The target is 4-hydroxybenzoyl-CoA thioesterase from a Poribacteria bacterium. Its binding site here is an exposed beta strand, flanked by loops and a helix.

Target sequence: MSREFVTTRRMEFADTDMAGIVHFARYTVFMETAEHEFLRSIGTDIHLERDGDIVSWPRVSISCDYVQPSYYGEELEIRVTVLRRGAKSVTYGFSFRRGDDEVARGKTTAVFCVCNPGEKLRSLAIPPDIAARLDAIAVTE

The starting design is a 92-residue minibinder: GDDDYDEDDDDVFIMRISIRIIPEITEQQLRSLLEGILAEAQGDDGFFEIELRVRSPNPERRREFERLFAAFRAELEEEFGGNFDAKLTVES

Folding the sequences together gives this model.
Amino acid sequence: MSREFVTTRRMEFADTDMAGIVHFARYTVFMETAEHEFLRSIGTDIHLERDGDIVSWPRVSISCDYVQPSYYGEELEIRVTVLRRGAKSVTYGFSFRRGDDEVARGKTTAVFCVCNPGEKLRSLAIPPDIAARLDAIAVTE
Amino acid sequence: GDDDYDEDDDDVFIMRISIRIIPEITEQQLRSLLEGILAEAQGDDGFFEIELRVRSPNPERRREFERLFAAFRAELEEEFGGNFDAKLTVES
């Protein structure tokens, strides 16, 4: 049984062009906010203070295949999966659905980093407690 | 699935963006998408890689996409200089 986090988002006028078609650029924002919702749902967050450091998940890879347009007023389900959890990184999959129709598919890879103001980004291993939370939803063999 | 991040590397970051576009995209929609990609890349002080693909059987549409992609490459060069690689593909 695959495990998914499911959230929904209504396409609002601010998301669309003058013809009511959702801007394709908005899908990267939708993926980002769905990731934030997912992290909160498993008891963590995109931005934390941990052992005197600010830690976060900068993205290093974004892909999106647009399959169909979506329109003002439509409600999309966004299905988030953990496709891969590495020592320092996570790859998420995103399926954007209007009922039975998939309108877009995306993936992101994010890296766990120290992100202190005024300092260069530095990756670090995902702490065991956060790794366990991610692993609880990841697809296994 | 390959990991897009080399976990053994000493924090060398490459931001990779890969987007497949439907041929019905309007010029306004494409311009908005390209602006969003530029905004996404501006928060990264590393190397930037982008792949954009569109397929259209209509030769007039393909020429239009090629013109728009050429303009976008010029914007990337102006914004990032040599700190990017771009593969901008229009297919029949």

The binder's first strand pairs with the target's strand from Val60 to Tyr66. Its first helix lies against target Phe24, and its acidic N-terminal loop reaches toward target Val111 and Ser123. Every structure and verdict below is computed rather than measured. Each mutant makes two swaps in the current lead, initially the starting design.

## Mutant 1: positions 33 and 40

Phenylalanine in place of Leu33, with valine in place of Glu40, leaves predicted binding about the same. Both sit in the first helix. The ring keeps leucine's contacts with target Phe24 and Ala25 and adds Tyr66, while valine gives up a salt bridge to target Arg59. The effects may cancel, or both may be small.

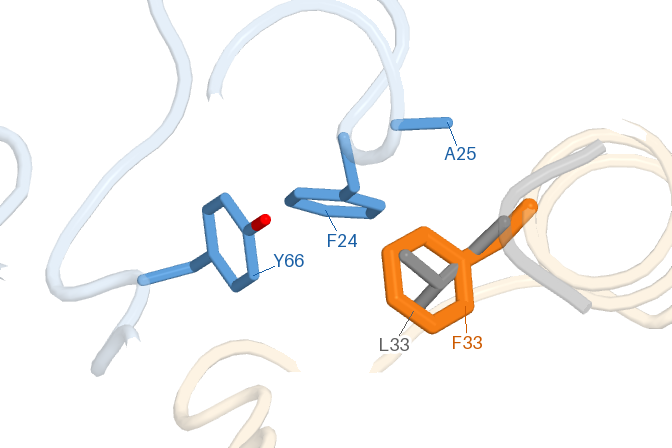
Phenylalanine (orange) in place of Leu33 (gray), with target Phe24, Ala25 and Tyr66 (blue). These views use one predicted model apiece and draw its polar contacts as dashes; some don't hold up in repeat predictions, and the text doesn't count them.

## Mutant 2: positions 16 and 29

With leucine in place of Arg16 and tyrosine in place of Gln29, the target is predicted to find this binder a far looser partner. Originally, the strand's Arg16 rests on target Ser61, and the helix's Gln29 on target Phe24. The mutant cannot be placed reliably, so contacts offer no explanation.

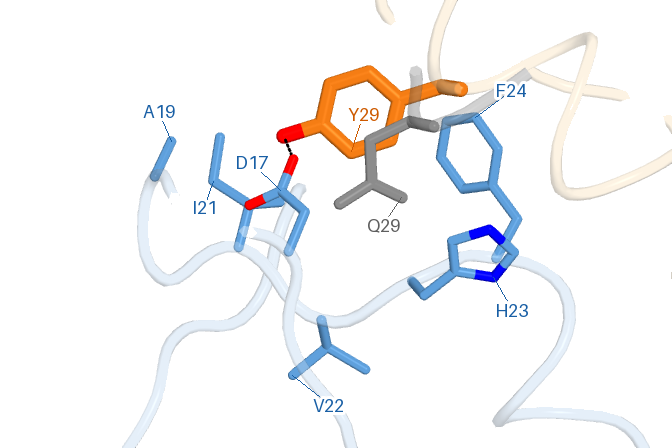
Tyrosine in place of Gln29, with target Ile21, His23 and Phe24.

## Mutant 3: positions 33 and 40

Bottom line on glutamine in place of both Leu33 and Glu40: much poorer predicted binding. Gln33 meets target His23 and Phe24 but loses Ala25, and Gln40 trades the salt bridge for contact with target Thr28. Mutant 1 tolerates losing that bridge, so a polar amide in a hydrophobic patch is the likelier problem.

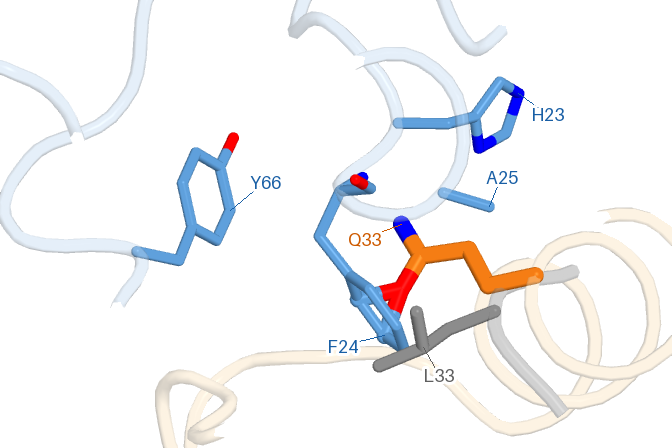
Glutamine in place of Leu33, with target His23, Phe24, Ala25 and Tyr66.

## Mutant 4: positions 20 and 25

Glutamate in place of Arg20, alanine in place of Ile25 — predicted call: far worse. Position 20 keeps its backbone hydrogen bonds to target Cys64 and Tyr66, but now sets a negative charge beside target Asp65. In the following loop, alanine offers target Phe24 less surface. Repulsion and thinner packing could both contribute.

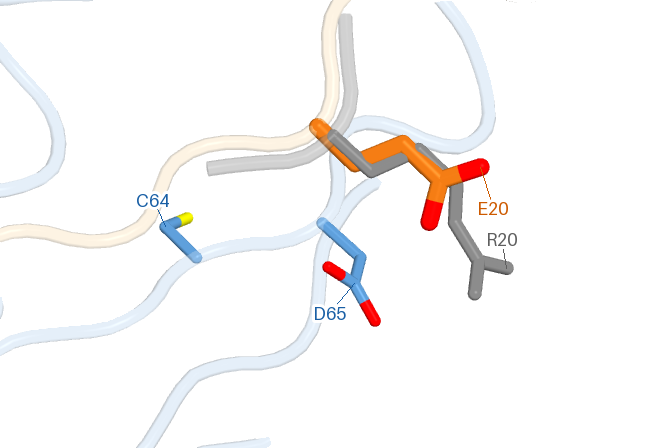
Glutamate in place of Arg20, with target Cys64 and Asp65.

## Mutant 5: positions 4 and 16

Computationally, the binder carrying tryptophan in place of Asp4 and glutamine in place of Arg16 binds comparably to the current lead. Tryptophan loses a hydrogen bond to target Ser61 but adds contact with Val60. Gln16 retains the strand pairing with target Val60 and Ile62, which runs through backbone atoms.

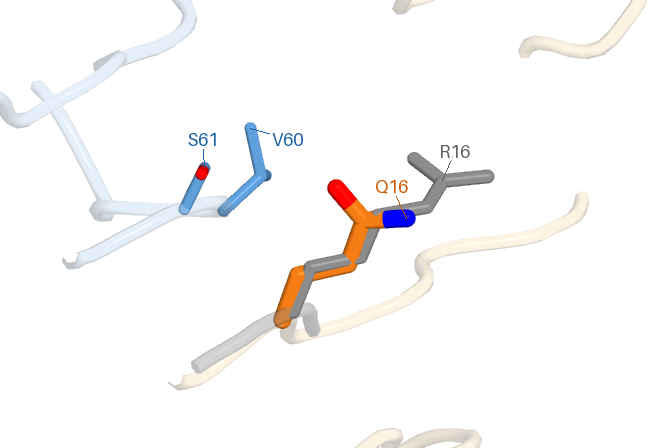
Glutamine in place of Arg16, with target Val60 and Ser61.

## Mutant 6: positions 17 and 40

Alanine in place of Ile17, with glutamine in place of Glu40, makes predicted binding much weaker. Position 17 only grazes target Ile62 either way. The salt bridge to target Arg59 becomes a hydrogen bond, and binder Met15 loses touch with that arginine. Trimming Ile17 may also undermine the binder's own strand.

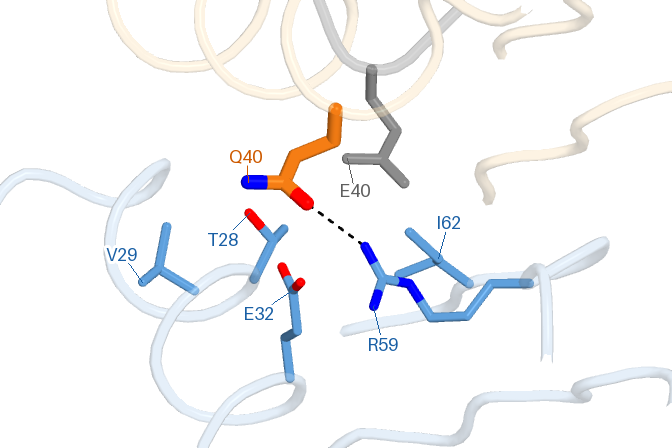
Glutamine in place of Glu40, with target Thr28, Glu32, Arg59 and Ile62.

## Mutant 7: positions 5 and 18

Given isoleucine in place of Tyr5 and valine in place of Ser18, the binder is expected to be a looser partner. Ile5 keeps tyrosine's contacts with target Val60 and Val111 and adds Thr109. Val18 preserves the backbone bonds to target Ile62 and Cys64. These contacts do not explain the decline.

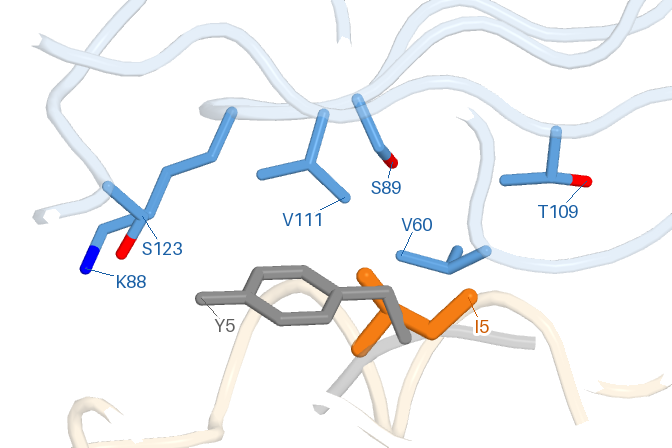
Isoleucine in place of Tyr5, with target Val60, Thr109 and Val111.

## Mutant 8: positions 5 and 32

Bottom line on methionine in place of Tyr5 and leucine in place of Ser32: much poorer modelled binding. The swaps remove a ring that lies on target Val60 and Val111 and a serine that hydrogen-bonds to target His23. Either could matter, but there is no dependable model of this complex.

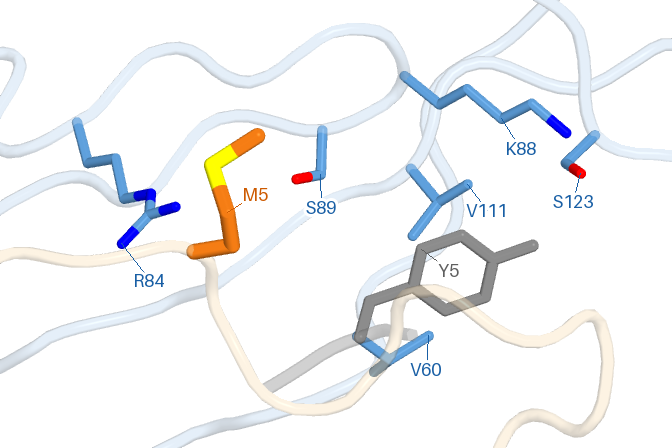
Methionine in place of Tyr5, overlaid on the earlier design's pose, with target Val60, Ser89 and Val111.

## Mutant 9: positions 16 and 90

Glutamine in place of Arg16, isoleucine in place of Val90 — predicted call: worse. Gln16 keeps arginine's contacts, and position 90, in the third strand, has no lasting target contact before or after. Since mutant 5 tolerates Gln16, isoleucine may disturb the binder's fold, though neither swap is tested alone.

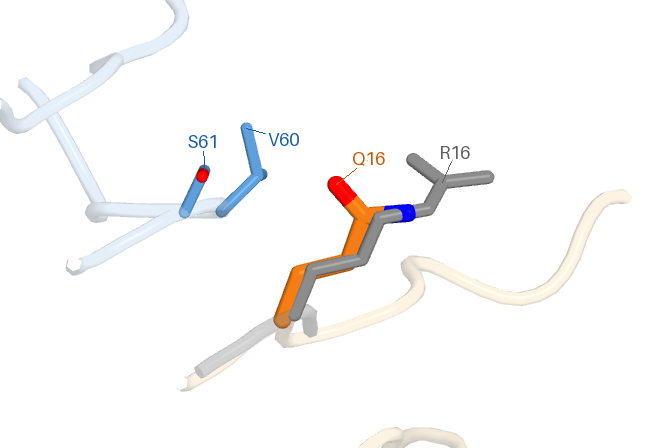
Glutamine in place of Arg16, with target Val60 and Ser61.

## Mutant 10: positions 1 and 19

Computationally, the binder with aspartate in place of Gly1 and valine in place of Ile19 binds less well than the current lead. The previously free terminus now brushes target Arg84. On the strand, Val19 keeps target Tyr66 and adds Phe24, so the contacts leave the loss unexplained.

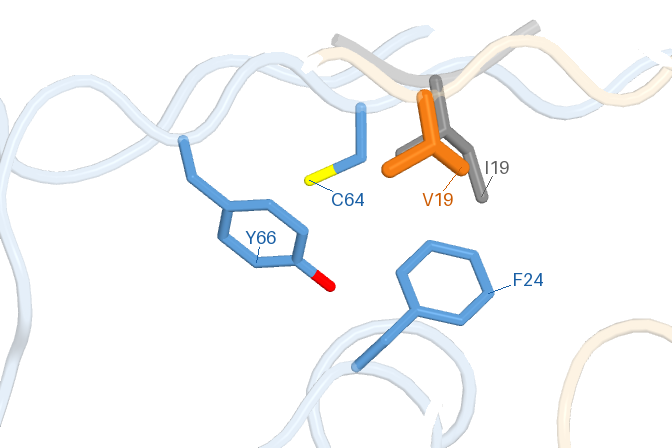
Valine in place of Ile19, with target Phe24, Cys64 and Tyr66.

## Mutant 11: positions 3 and 40

Glutamate in place of Asp3, with aspartate in place of Glu40, makes predicted binding essentially no different. Position 3 loses a faint contact with target Arg84. The shorter Asp40 no longer reaches target Arg59, again suggesting that this salt bridge is dispensable.

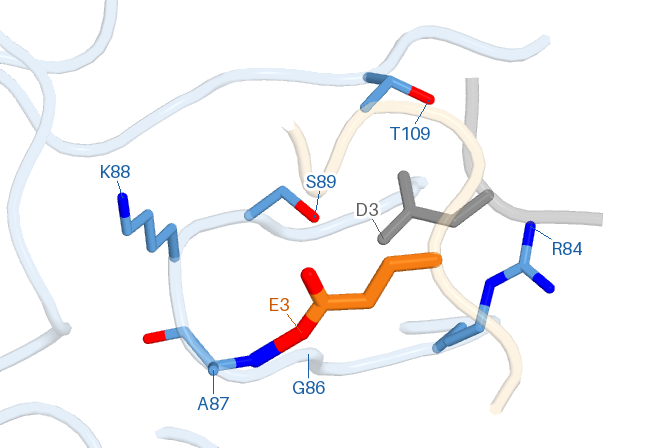
Glutamate in place of Asp3, with target Arg84, Lys88 and Ser89.

## Mutant 12: positions 5 and 16

If arginine goes in place of Tyr5 and tyrosine in place of Arg16, the target is predicted to find a far looser partner. Tyr16 maintains the strand contacts, but Arg5 lets go of target Val60 and Val111. A charged side chain probably suits those nonpolar valines poorly.

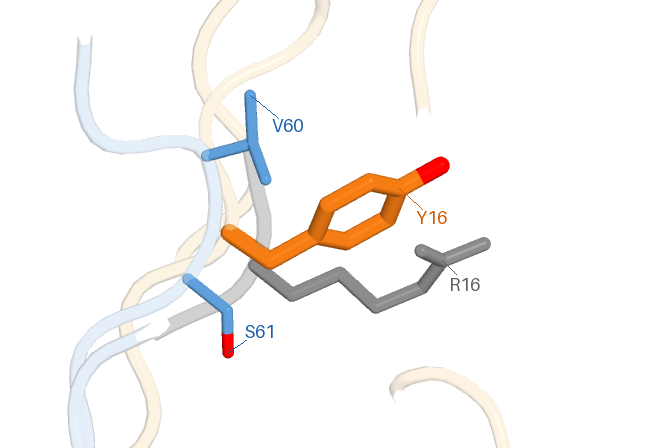
Tyrosine in place of Arg16, with target Val60 and Ser61.

## Mutant 13: positions 16 and 22

Bottom line on lysine in place of Arg16 and tryptophan in place of Ile22: poorer predicted binding. Where the loop's isoleucine touches only target Val67, tryptophan spreads from Tyr66 to Pro69. However, binder Ile25 leaves target Phe24, and Lys16 loses target Ser61. The added surface may not repay these losses.

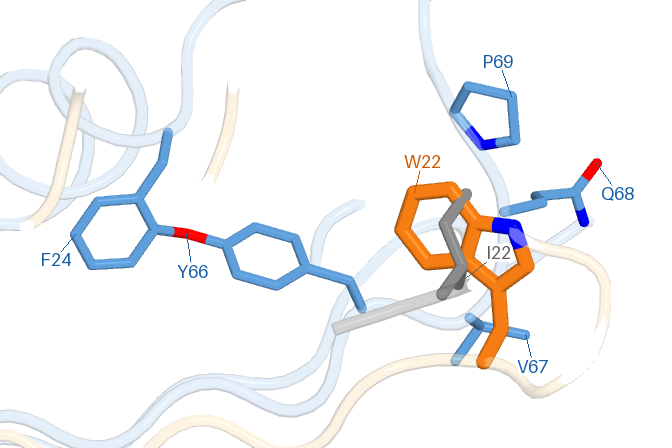
Tryptophan in place of Ile22, with target Phe24 and Tyr66 through Pro69.

## Mutant 14: positions 3 and 25

Tryptophan in place of Asp3, tyrosine in place of Ile25 — predicted call: worse. Position 3 moves from skimming target Arg84 to resting on Val60, while position 25 stays on target Phe24. Binder Arg20 now lies near target Arg105, a possible source of repulsion.

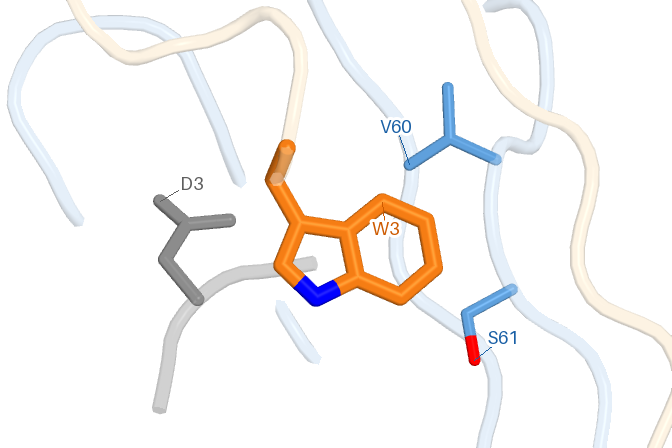
Tryptophan in place of Asp3, with target Val60 and Ser61 and the old binder overlaid on the new pose.

## Mutant 15: positions 11 and 55

Computationally, the binder carrying glutamate in place of Asp11 and proline in place of Arg55 binds better than the current lead, and replaces it. Asp11's contact with target Arg122 and hydrogen bonds to Ser123 give way to glancing contacts with Lys120 and Leu121. Position 55, in the second strand, never steadily touches the target.

The benefit may be indirect: binder Arg53 gains a salt bridge to target Asp65, and binder Leu33 reaches target Tyr66. Both swaps carry forward.

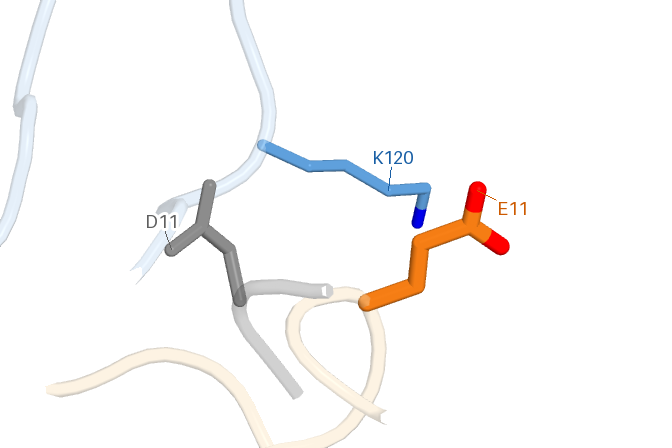
Glutamate in place of Asp11, with target Lys120 and the old binder overlaid on the new pose.

## Mutant 16: positions 14 and 15

Phenylalanine in place of Ile14, with leucine in place of Met15, makes predicted binding stronger. The ring settles against target Val60, which isoleucine only skims. Leu15 keeps target Val60 and Ile62 but drops Arg59. Nearby, binder Phe13 loses its packing while Glu7 gains hydrogen bonds to target Ala87 and Lys88.

Better coverage of the strand's hydrophobic end is a plausible reason, with credit undivided. Both swaps join the current lead.

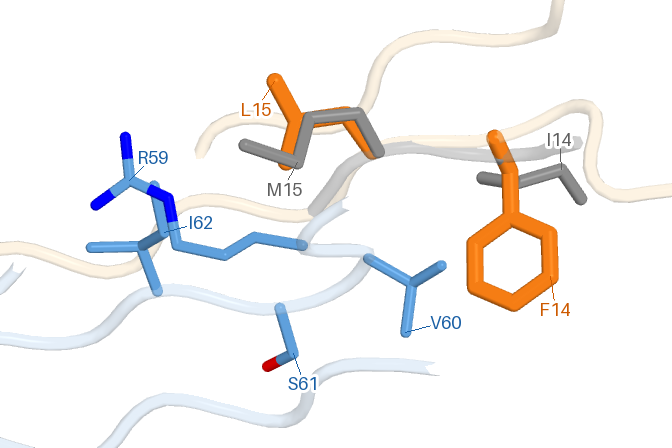
Phenylalanine in place of Ile14 and leucine in place of Met15, with target Arg59 through Ile62.

## Mutant 17: positions 10 and 53

With tyrosine in place of Asp10 and histidine in place of Arg53, the binder is expected to be a much looser partner. Position 10 loses its backbone hydrogen bond to target Ser123, and the shorter, mostly neutral histidine cannot keep the bridge to target Asp65. Binder Glu7 also releases target Ala87 and Lys88. Any of these losses could contribute.

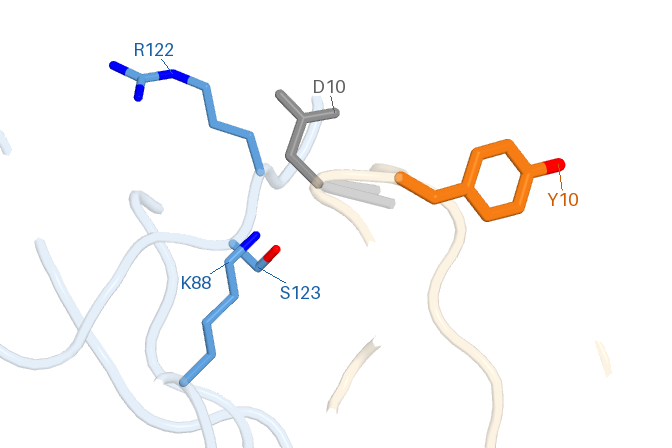
Tyrosine in place of Asp10, with target Lys88, Arg122 and Ser123.

## Mutant 18: positions 33 and 40

Bottom line on isoleucine in place of Leu33 and lysine in place of Glu40: poorer predicted binding. Ile33 holds target Phe24 and Tyr66 but loses Ala25. Lys40 forms a salt bridge with target Glu32, abandoning Arg59 and Ile62. Isoleucine's branching, less comfortable in a helix, may be part of the cost.

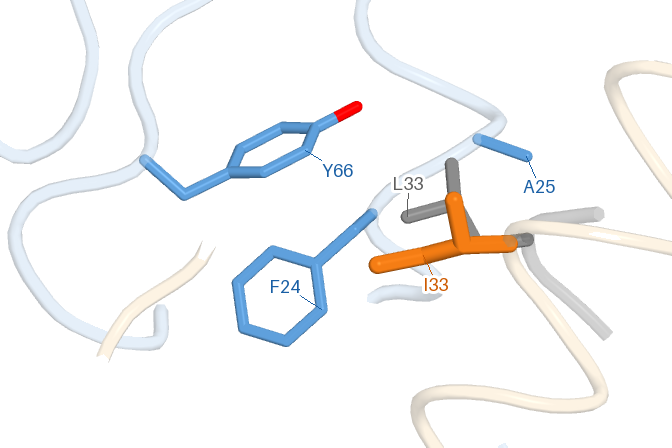
Isoleucine in place of Leu33, with target Phe24, Ala25 and Tyr66.

## What this target wants

The best design is mutant 16, whose Glu11, Phe14, Leu15 and Pro55 together give far better predicted binding than the start, with a confidently modelled interface.

Final sequence: GDDDYDEDDDEVFFLRISIRIIPEITEQQLRSLLEGILAEAQGDDGFFEIELRVPSPNPERRREFERLFAAFRAELEEEFGGNFDAKLTVES

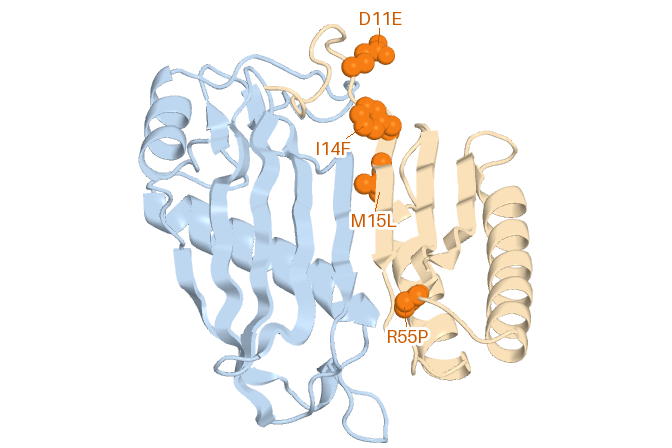
The final complex, with the target pale blue, the binder pale orange and side chains that differ from the start as orange spheres.

The predictions favor a binder that extends the target's sheet, pairing the backbone of binder positions 16, 18 and 20 with target Val60, Ile62, Cys64 and Tyr66. Hydrophobic side chains cover both ends. Binder Phe14 and Leu15 sit over target Val60 and Ile62, while binder Ile19, Ile22, Ile25 and Leu33 gather around target Phe24 and Tyr66.

They also favor positive charge beside target Asp65, supplied by binder Arg20 and Arg53. In the N-terminal loop, the favored arrangement has Tyr5 against target Val111, Glu7 hydrogen-bonded to target Ala87 through Ser89, and Asp10's backbone bonded to target Ser123.

Because the swaps come in pairs, individual cautions are inferences. The predictions lean against an acid at binder position 20, a polar residue at 33, trimming Ile17, Ile19 or Ile25, and replacing Tyr5 or Arg53. The salt bridge from binder Glu40 looks more negotiable, and a bigger side chain with more contacts is no guarantee of better predicted binding.